# Exploring mutations in a minibinder against MT0505

The target was the uncharacterized protein MT0505 from Mycobacterium tuberculosis: MTSSLPTVQRVIQNALEVSQLKYSQHPRPGGAPPALIVELPGERKLKINTILSVGEHSVRVEAFVCRKPDENREDVYRFLLRRNRRLYGVAYTLDNVGDIYLVGQMALSAVDADEVDRVLGQVLEVVDSDFNALLELGFRSSIQREWQWRLSRGESLQNLQAFAHLRPTTMQSAQRDEKELGG

The starting design was a 91-residue minibinder: MSLRERVKELVEELFEIYVEGDFEYTREYFAEEDEDEDEFEVENEEEAEILDNFLEFLREVLRKKGYNFDADIPSLAIRRMFRKILKELSE

Here is the predicted structure of the unmutated complex.
Amino acid sequence: MTSSLPTVQRVIQNALEVSQLKYSQHPRPGGAPPALIVELPGERKLKINTILSVGEHSVRVEAFVCRKPDENREDVYRFLLRRNRRLYGVAYTLDNVGDIYLVGQMALSAVDADEVDRVLGQVLEVVDSDFNALLELGFRSSIQREWQWRLSRGESLQNLQAFAHLRPTTMQSAQRDEKELGG
Amino acid sequence: MSLRERVKELVEELFEIYVEGDFEYTREYFAEEDEDEDEFEVENEEEAEILDNFLEFLREVLRKKGYNFDADIPSLAIRRMFRKILKELSE
């Protein structure tokens, strides 16, 4: 019954509002309904931005996971491909610049409040549960630099506890160049 | 206002715009932009100083707002912030 694009858009918006999810709208060209950007609250990845785009044949779901991996890309991509085997209606993929997304589609005829909740719940669970493993595989050096930076400045270690095994055992010399220490 | 202070203000402002305020604005899912483009190319010592300050204050903003680090935000958002800061401060 509800297969028109404006009707599907309204069903999704109502479902988000009933679920009290924070979202915004972003205009799209060509008269398409606005993209809906939903902020899913994770524990490991605190803000999971998920885009819902009503299209001619389906609603596209796109959740940002993390930036293009700095290193160990083969291991990262193997992890993603193996995880894809156990996902339903979504899959890890890369965008044109190599950033990692979780992407899927809902058939227009399947869209109702329950299906919206199911899809977003899966996005949240999958992305949040995999986030730290992905970071350790693809951003090990960045994690080590972040440990050094926070320890040197006395900053909060809250989000680094999952990476305690990467904590430096001996602080490196502050610098090797001749740059003077300024106040 | 010092260069360092100017970079700090711009990082805080642009983070709100490009990362938190309008995620779609900075996301170009399947963007035409070439993956090979170096996002942090600098042409002189002034730009290198701007980059150093940018990376430092980006790290501080990420921590303050509960992001893990720069892995937690899109590549294009980071590129656009830095390019915008260079434009604003190189004039």

The site on the target included helices bearing Phe131, Leu135, Phe139 and Trp149, strands bearing His26, Ile37, Ile51 and Glu62, and loops bearing Lys45 and Arg67. All structures and outcomes below reflect a prediction model's picture of the interface, not laboratory measurements. Each candidate was made from the best design so far, called the parent, and compared with it. Mutations were always in the binder.

## 1. Positions 68, 70 and 75

The first candidate changed asparagine 68 to glutamate, aspartate 70 to glutamine and serine 75 to aspartate. In the binder's loop, Asn68 had touched target Phe131 and Asp70 had formed a salt bridge with target Arg67. Ser75, in helix 4, had hydrogen-bonded to target Asp99.

Computed binding went down sharply, and the parent stayed. The pose shifted, Glu68 met target Asn159, and Gln70 kept a backbone bond to Arg67 without the salt bridge. Losing that charge pair and placing Asp75 beside the acidic Asp99 may both have hurt, though neither was isolated.

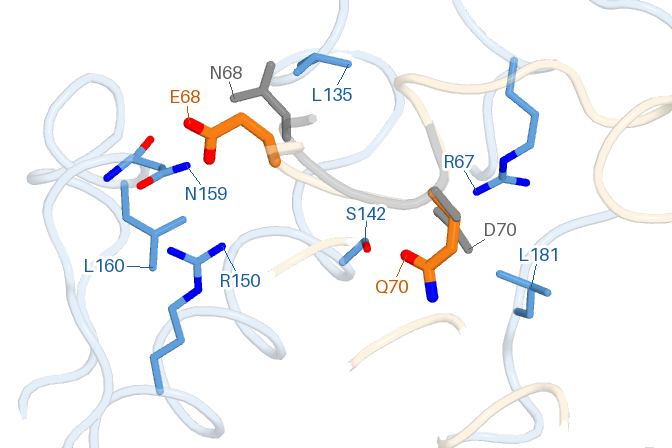
Asparagine 68 to glutamate and aspartate 70 to glutamine, with old side chains gray, new ones orange, and target residues including Arg67 and Asn159 blue. Dashes in these pictures mark polar contacts in a single prediction; the text counts only contacts that most of the models share.

## 2. Position 68

Mutating asparagine 68 to leucine replaced the loop residue that lay against target Phe131. This was predicted to boost binding, and the candidate became the parent.

Leu68 nestled against target Asn159, Leu160 and Phe163, while its backbone hydrogen-bonded to target Arg150. The gain may reflect a better-seated loop rather than hydrophobic contact as such.

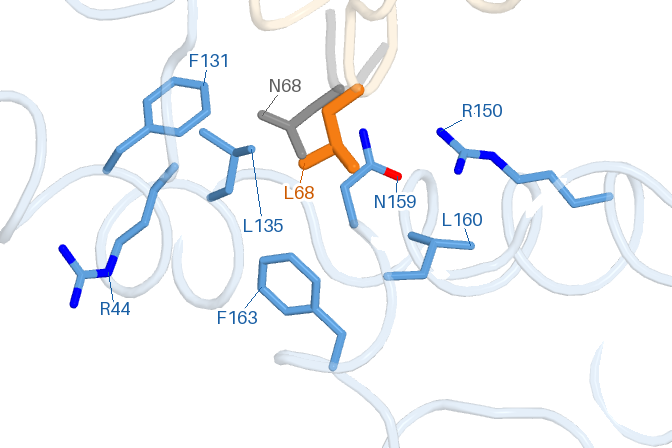
Asparagine 68 to leucine, with target Phe131, Arg150, Asn159, Leu160 and Phe163.

## 3. Positions 64, 71 and 72

This candidate combined lysine 64 to arginine, alanine 71 to phenylalanine and aspartate 72 to glutamate. Lys64, in helix 3, had no lasting target partner. In the loop, Ala71 had bonded backbone to backbone with target Arg67 and touched target Leu135 and Phe139, while Asp72 had paired with target Lys45 and touched target Phe131.

The combination ranked far worse and was discarded. Arg64 remained unengaged, Phe71 added contact with Phe131, and Glu72 lacked the salt bridge. Binder Asp70 also lost its backbone bond to Arg67. Larger side chains may have strained the loop, but the blame could not be divided.

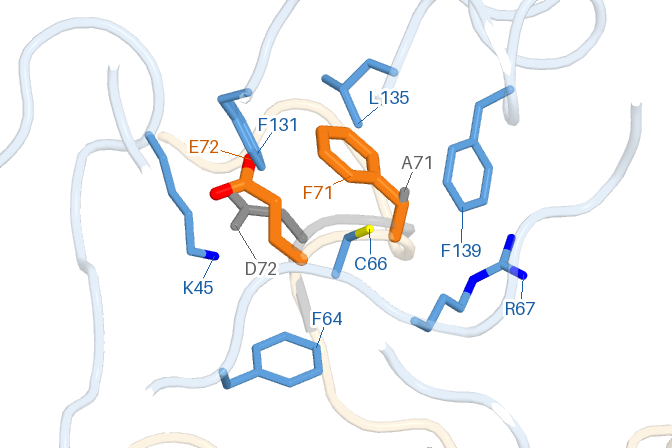
Alanine 71 to phenylalanine and aspartate 72 to glutamate, with target Lys45, Arg67 and Phe131.

## 4. Positions 24, 37 and 63

Next came glutamate 24 to phenylalanine in helix 2, glutamate 37 to aspartate in a loop, and arginine 63 to alanine in helix 3. Glu24 had touched target His26, while Glu37 and Arg63 had formed salt bridges with target Lys68 and Glu155, respectively.

The candidate slightly outperformed the parent in silico, and all three mutations were carried forward. Phe24 spread across target His26, Arg28, Ala35, Ile37 and Ile51. Both salt bridges disappeared, although Ala63 retained contact with target Trp149. The new aromatic contacts may have offset those losses, but no single mutation could be credited.

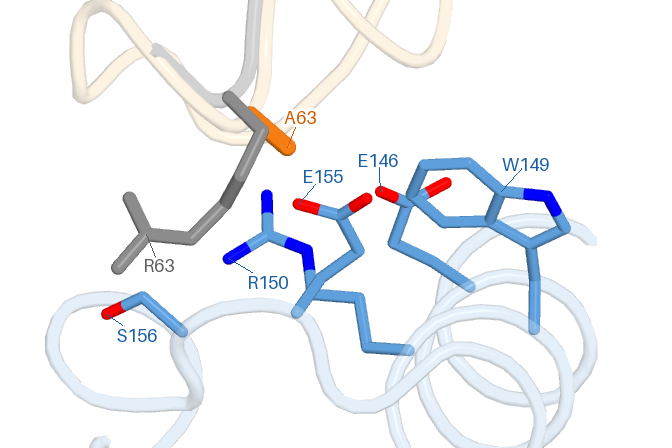
Arginine 63 to alanine, with target Trp149, Arg150 and Glu155.

## 5. Position 71

Alanine 71 to phenylalanine was now tested alone. In this parent, Ala71 touched target Phe139 and shared a backbone bond with target Arg67.

The modelled interaction got weaker, so alanine stayed. Phe71 additionally reached target Phe131 and Leu135, but the pose shifted and binder Phe23 lost contacts with the target's strands. The ring possibly needed more room than the original pose allowed.

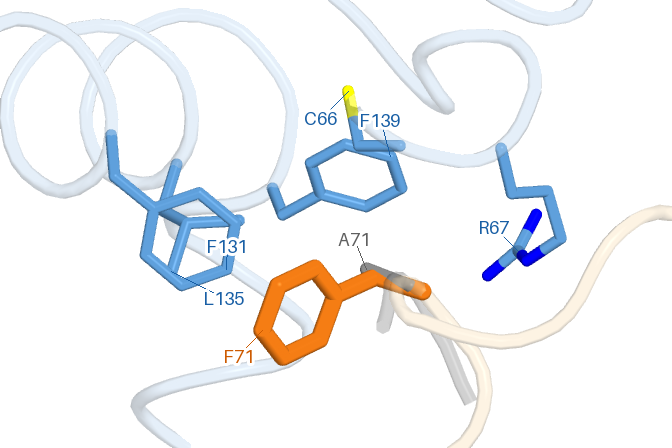
Alanine 71 to phenylalanine, with target Arg67, Phe131, Leu135 and Phe139.

## 6. Position 23

Changing phenylalanine 23 to glutamate put a charge in helix 2, where the ring had rested on target Ile37, Asn49, Ile51 and Phe64.

Computed binding hardly moved, and the parent was retained. Glu23 touched target His26, while binder Asp22 and Tyr25 picked up most of the ring's former partners, which may have compensated.

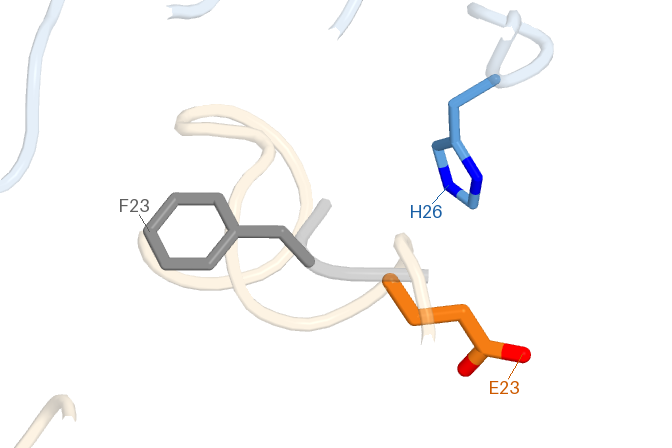
Phenylalanine 23 to glutamate near target His26, with the old binder overlaid on the new pose.

## 7. Position 22

The mutation of aspartate 22 to leucine, also in helix 2, replaced a residue hydrogen-bonded to target His26. The candidate ranked about level with the parent and was not kept.

In a shifted pose, Leu22 met target Lys22 and Ser24, and binder Thr26 bonded to His26 instead. The gains and losses apparently balanced.

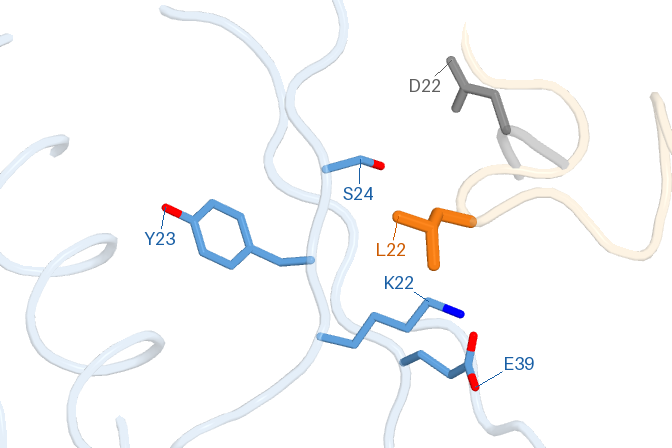
Aspartate 22 to leucine near target Lys22 and Ser24, with the old binder overlaid on the new pose.

## 8. Position 27

This candidate changed arginine 27 to valine in helix 2. Arg27 had formed a salt bridge with target Glu62 and leaned on target Tyr101.

Computed binding went up slightly, making this the new parent. Val27 only grazed target His26, so its contacts did not explain the gain.

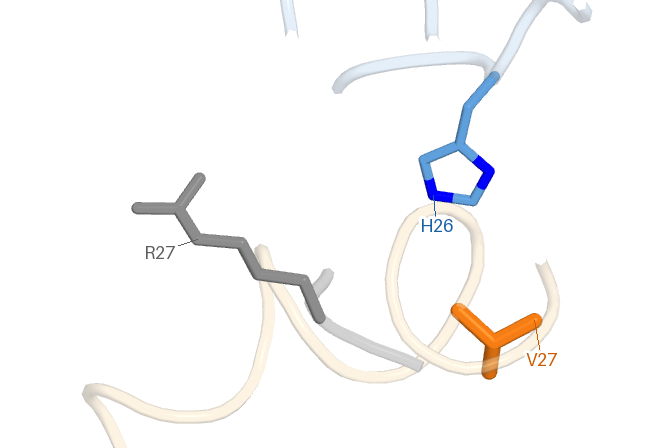
Arginine 27 to valine near target His26, with the old binder overlaid on the new pose.

## 9. Position 23

Phenylalanine 23 to glutamate was tried on the new parent, where Phe23 had no consistent target contact. The modelled interaction was essentially unchanged, and the parent stayed.

Glu23 found no partner either, suggesting that the position now lay outside the interface.

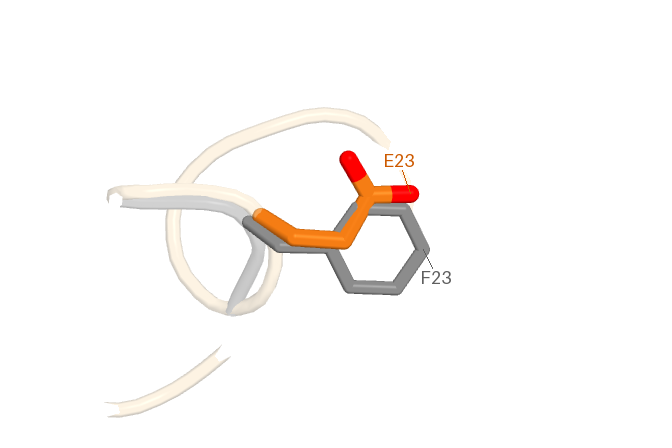
Phenylalanine 23 to glutamate, with no target residue near enough to draw.

## 10. Position 71

Alanine 71 to phenylalanine was also revisited. Here Ala71 touched target Leu135 and Phe139, with its backbone bonded to target Arg67.

The mutation was predicted to diminish binding and was dropped. Phe71 extended to target Ser142 and Ile143, but binder Phe69 lost contact with Leu135. The two rings probably competed for the same surface, so a longer list of partners did not mean a better fit.

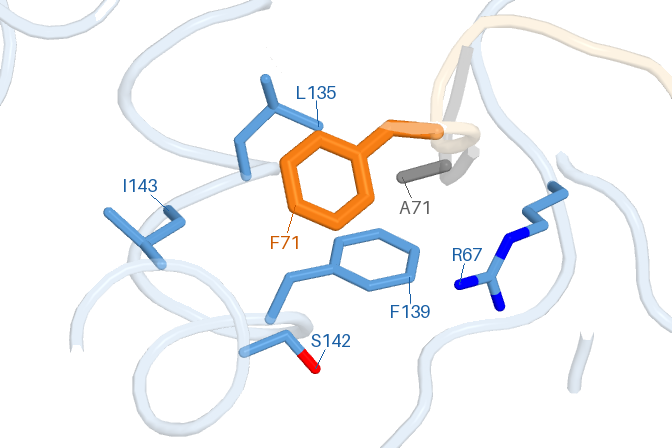
Alanine 71 to phenylalanine, with target Leu135, Phe139, Ser142 and Ile143.

## 11. Position 64

On its own, lysine 64 to arginine altered a helix 3 residue that did not reliably reach the target. The candidate roughly matched the parent in silico and was set aside.

Arg64 kept the charge and remained unengaged. This suggested that candidate 3 had suffered from its loop mutations instead.

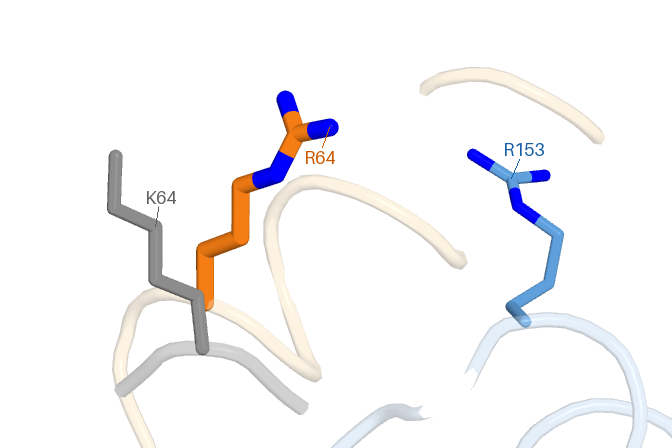
Lysine 64 to arginine, with target Arg153.

## 12. Position 30

Mutating phenylalanine 30 to histidine swapped a helix 2 ring that lay against target His26, Arg28 and Ala35. Computed binding held about steady, and the parent remained.

His30 hydrogen-bonded to target Glu62 instead, perhaps a fair exchange for the lost packing.

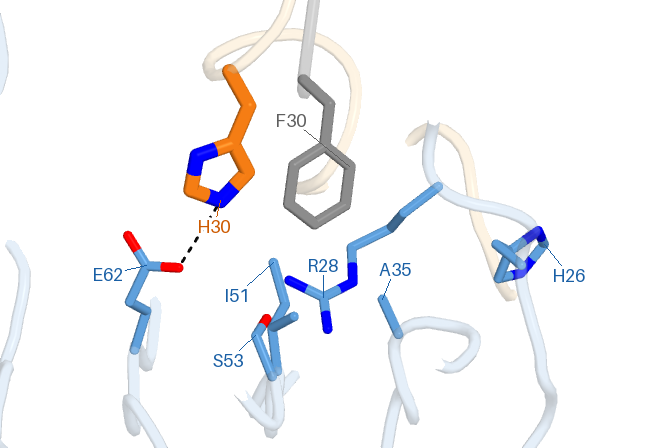
Phenylalanine 30 to histidine, with target His26, Arg28, Ala35 and Glu62.

## 13. Position 69

In the loop, phenylalanine 69 to histidine replaced a ring seated on target Leu135, Phe139, Ser142 and Ile143. It ranked about the same and was not adopted.

His69 still touched Phe139 and gained a hydrogen bond to Ser142. That may have made up for reduced packing and the loss of backbone bonds from binder Leu68 and Asp70.

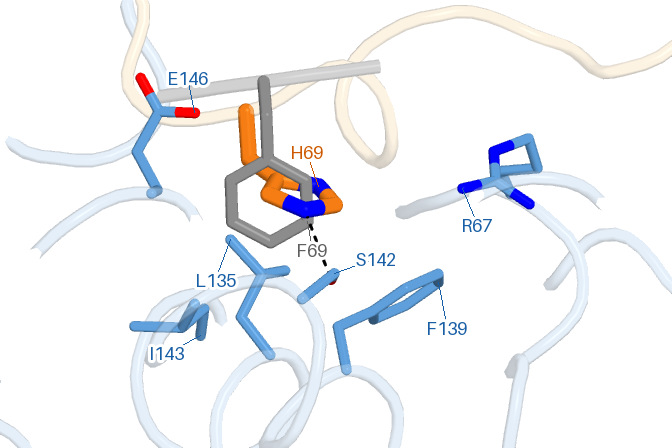
Phenylalanine 69 to histidine, with target Leu135, Phe139, Ser142 and Ile143.

## 14. Position 68

Leucine 68 to serine shortened a loop side chain that now touched target Phe131, Leu135, Asn159 and Phe163. Predicted binding changed little, and leucine stayed.

Ser68 lost those contacts but kept the backbone bond to target Arg150. Leucine's advantage over asparagine therefore probably owed more to backbone placement than to hydrophobic bulk.

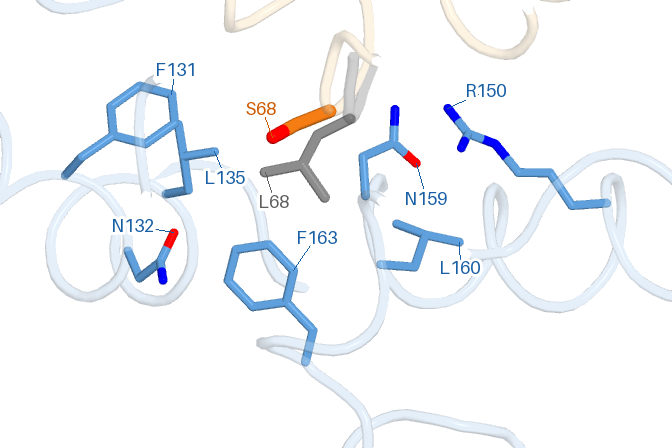
Leucine 68 to serine, with target Phe131, Leu135, Arg150, Asn159 and Phe163.

## The resulting design and what the predictions favor

Candidate 8 was the best overall and ranked far better than the start. It carried Phe24, Val27, Asp37, Ala63 and Leu68, and its interface was predicted with confidence.

Its sequence was: MSLRERVKELVEELFEIYVEGDFFYTVEYFAEEDEDDDEFEVENEEEAEILDNFLEFLREVLAKKGYLFDADIPSLAIRRMFRKILKELSE

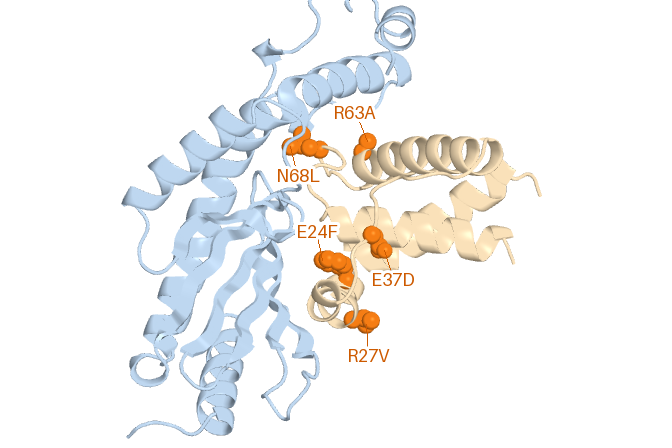
The final complex, with the target pale blue, the binder pale orange, and side chains that differ from the start as orange spheres.

The predictions favor a binder whose loop, from positions 68 to 72, fits closely against the target's hydrophobic helical surface and Arg67. They prefer leucine or serine to asparagine at 68, accept phenylalanine or histidine at 69, and prefer a small alanine to phenylalanine at 71. They also support keeping binder Asp70, Asp72 and Ser75 opposite target Arg67, Lys45 and Asp99, respectively, although these were only mutated in combinations.

Elsewhere in the final model, binder Tyr25, Tyr29 and Phe30 covered the target's strands with aromatic rings, while binder Arg59 and Glu60 paired with target Glu146 and Arg153. Helix 2 appeared adaptable, tolerating substitutions at 22, 23 and 30, and the salt bridges from binder positions 27, 37 and 63 were dispensable in silico. The changes to avoid, by these predictions, are added bulk at 71 and combinations that break the salt bridges at 70 or 72.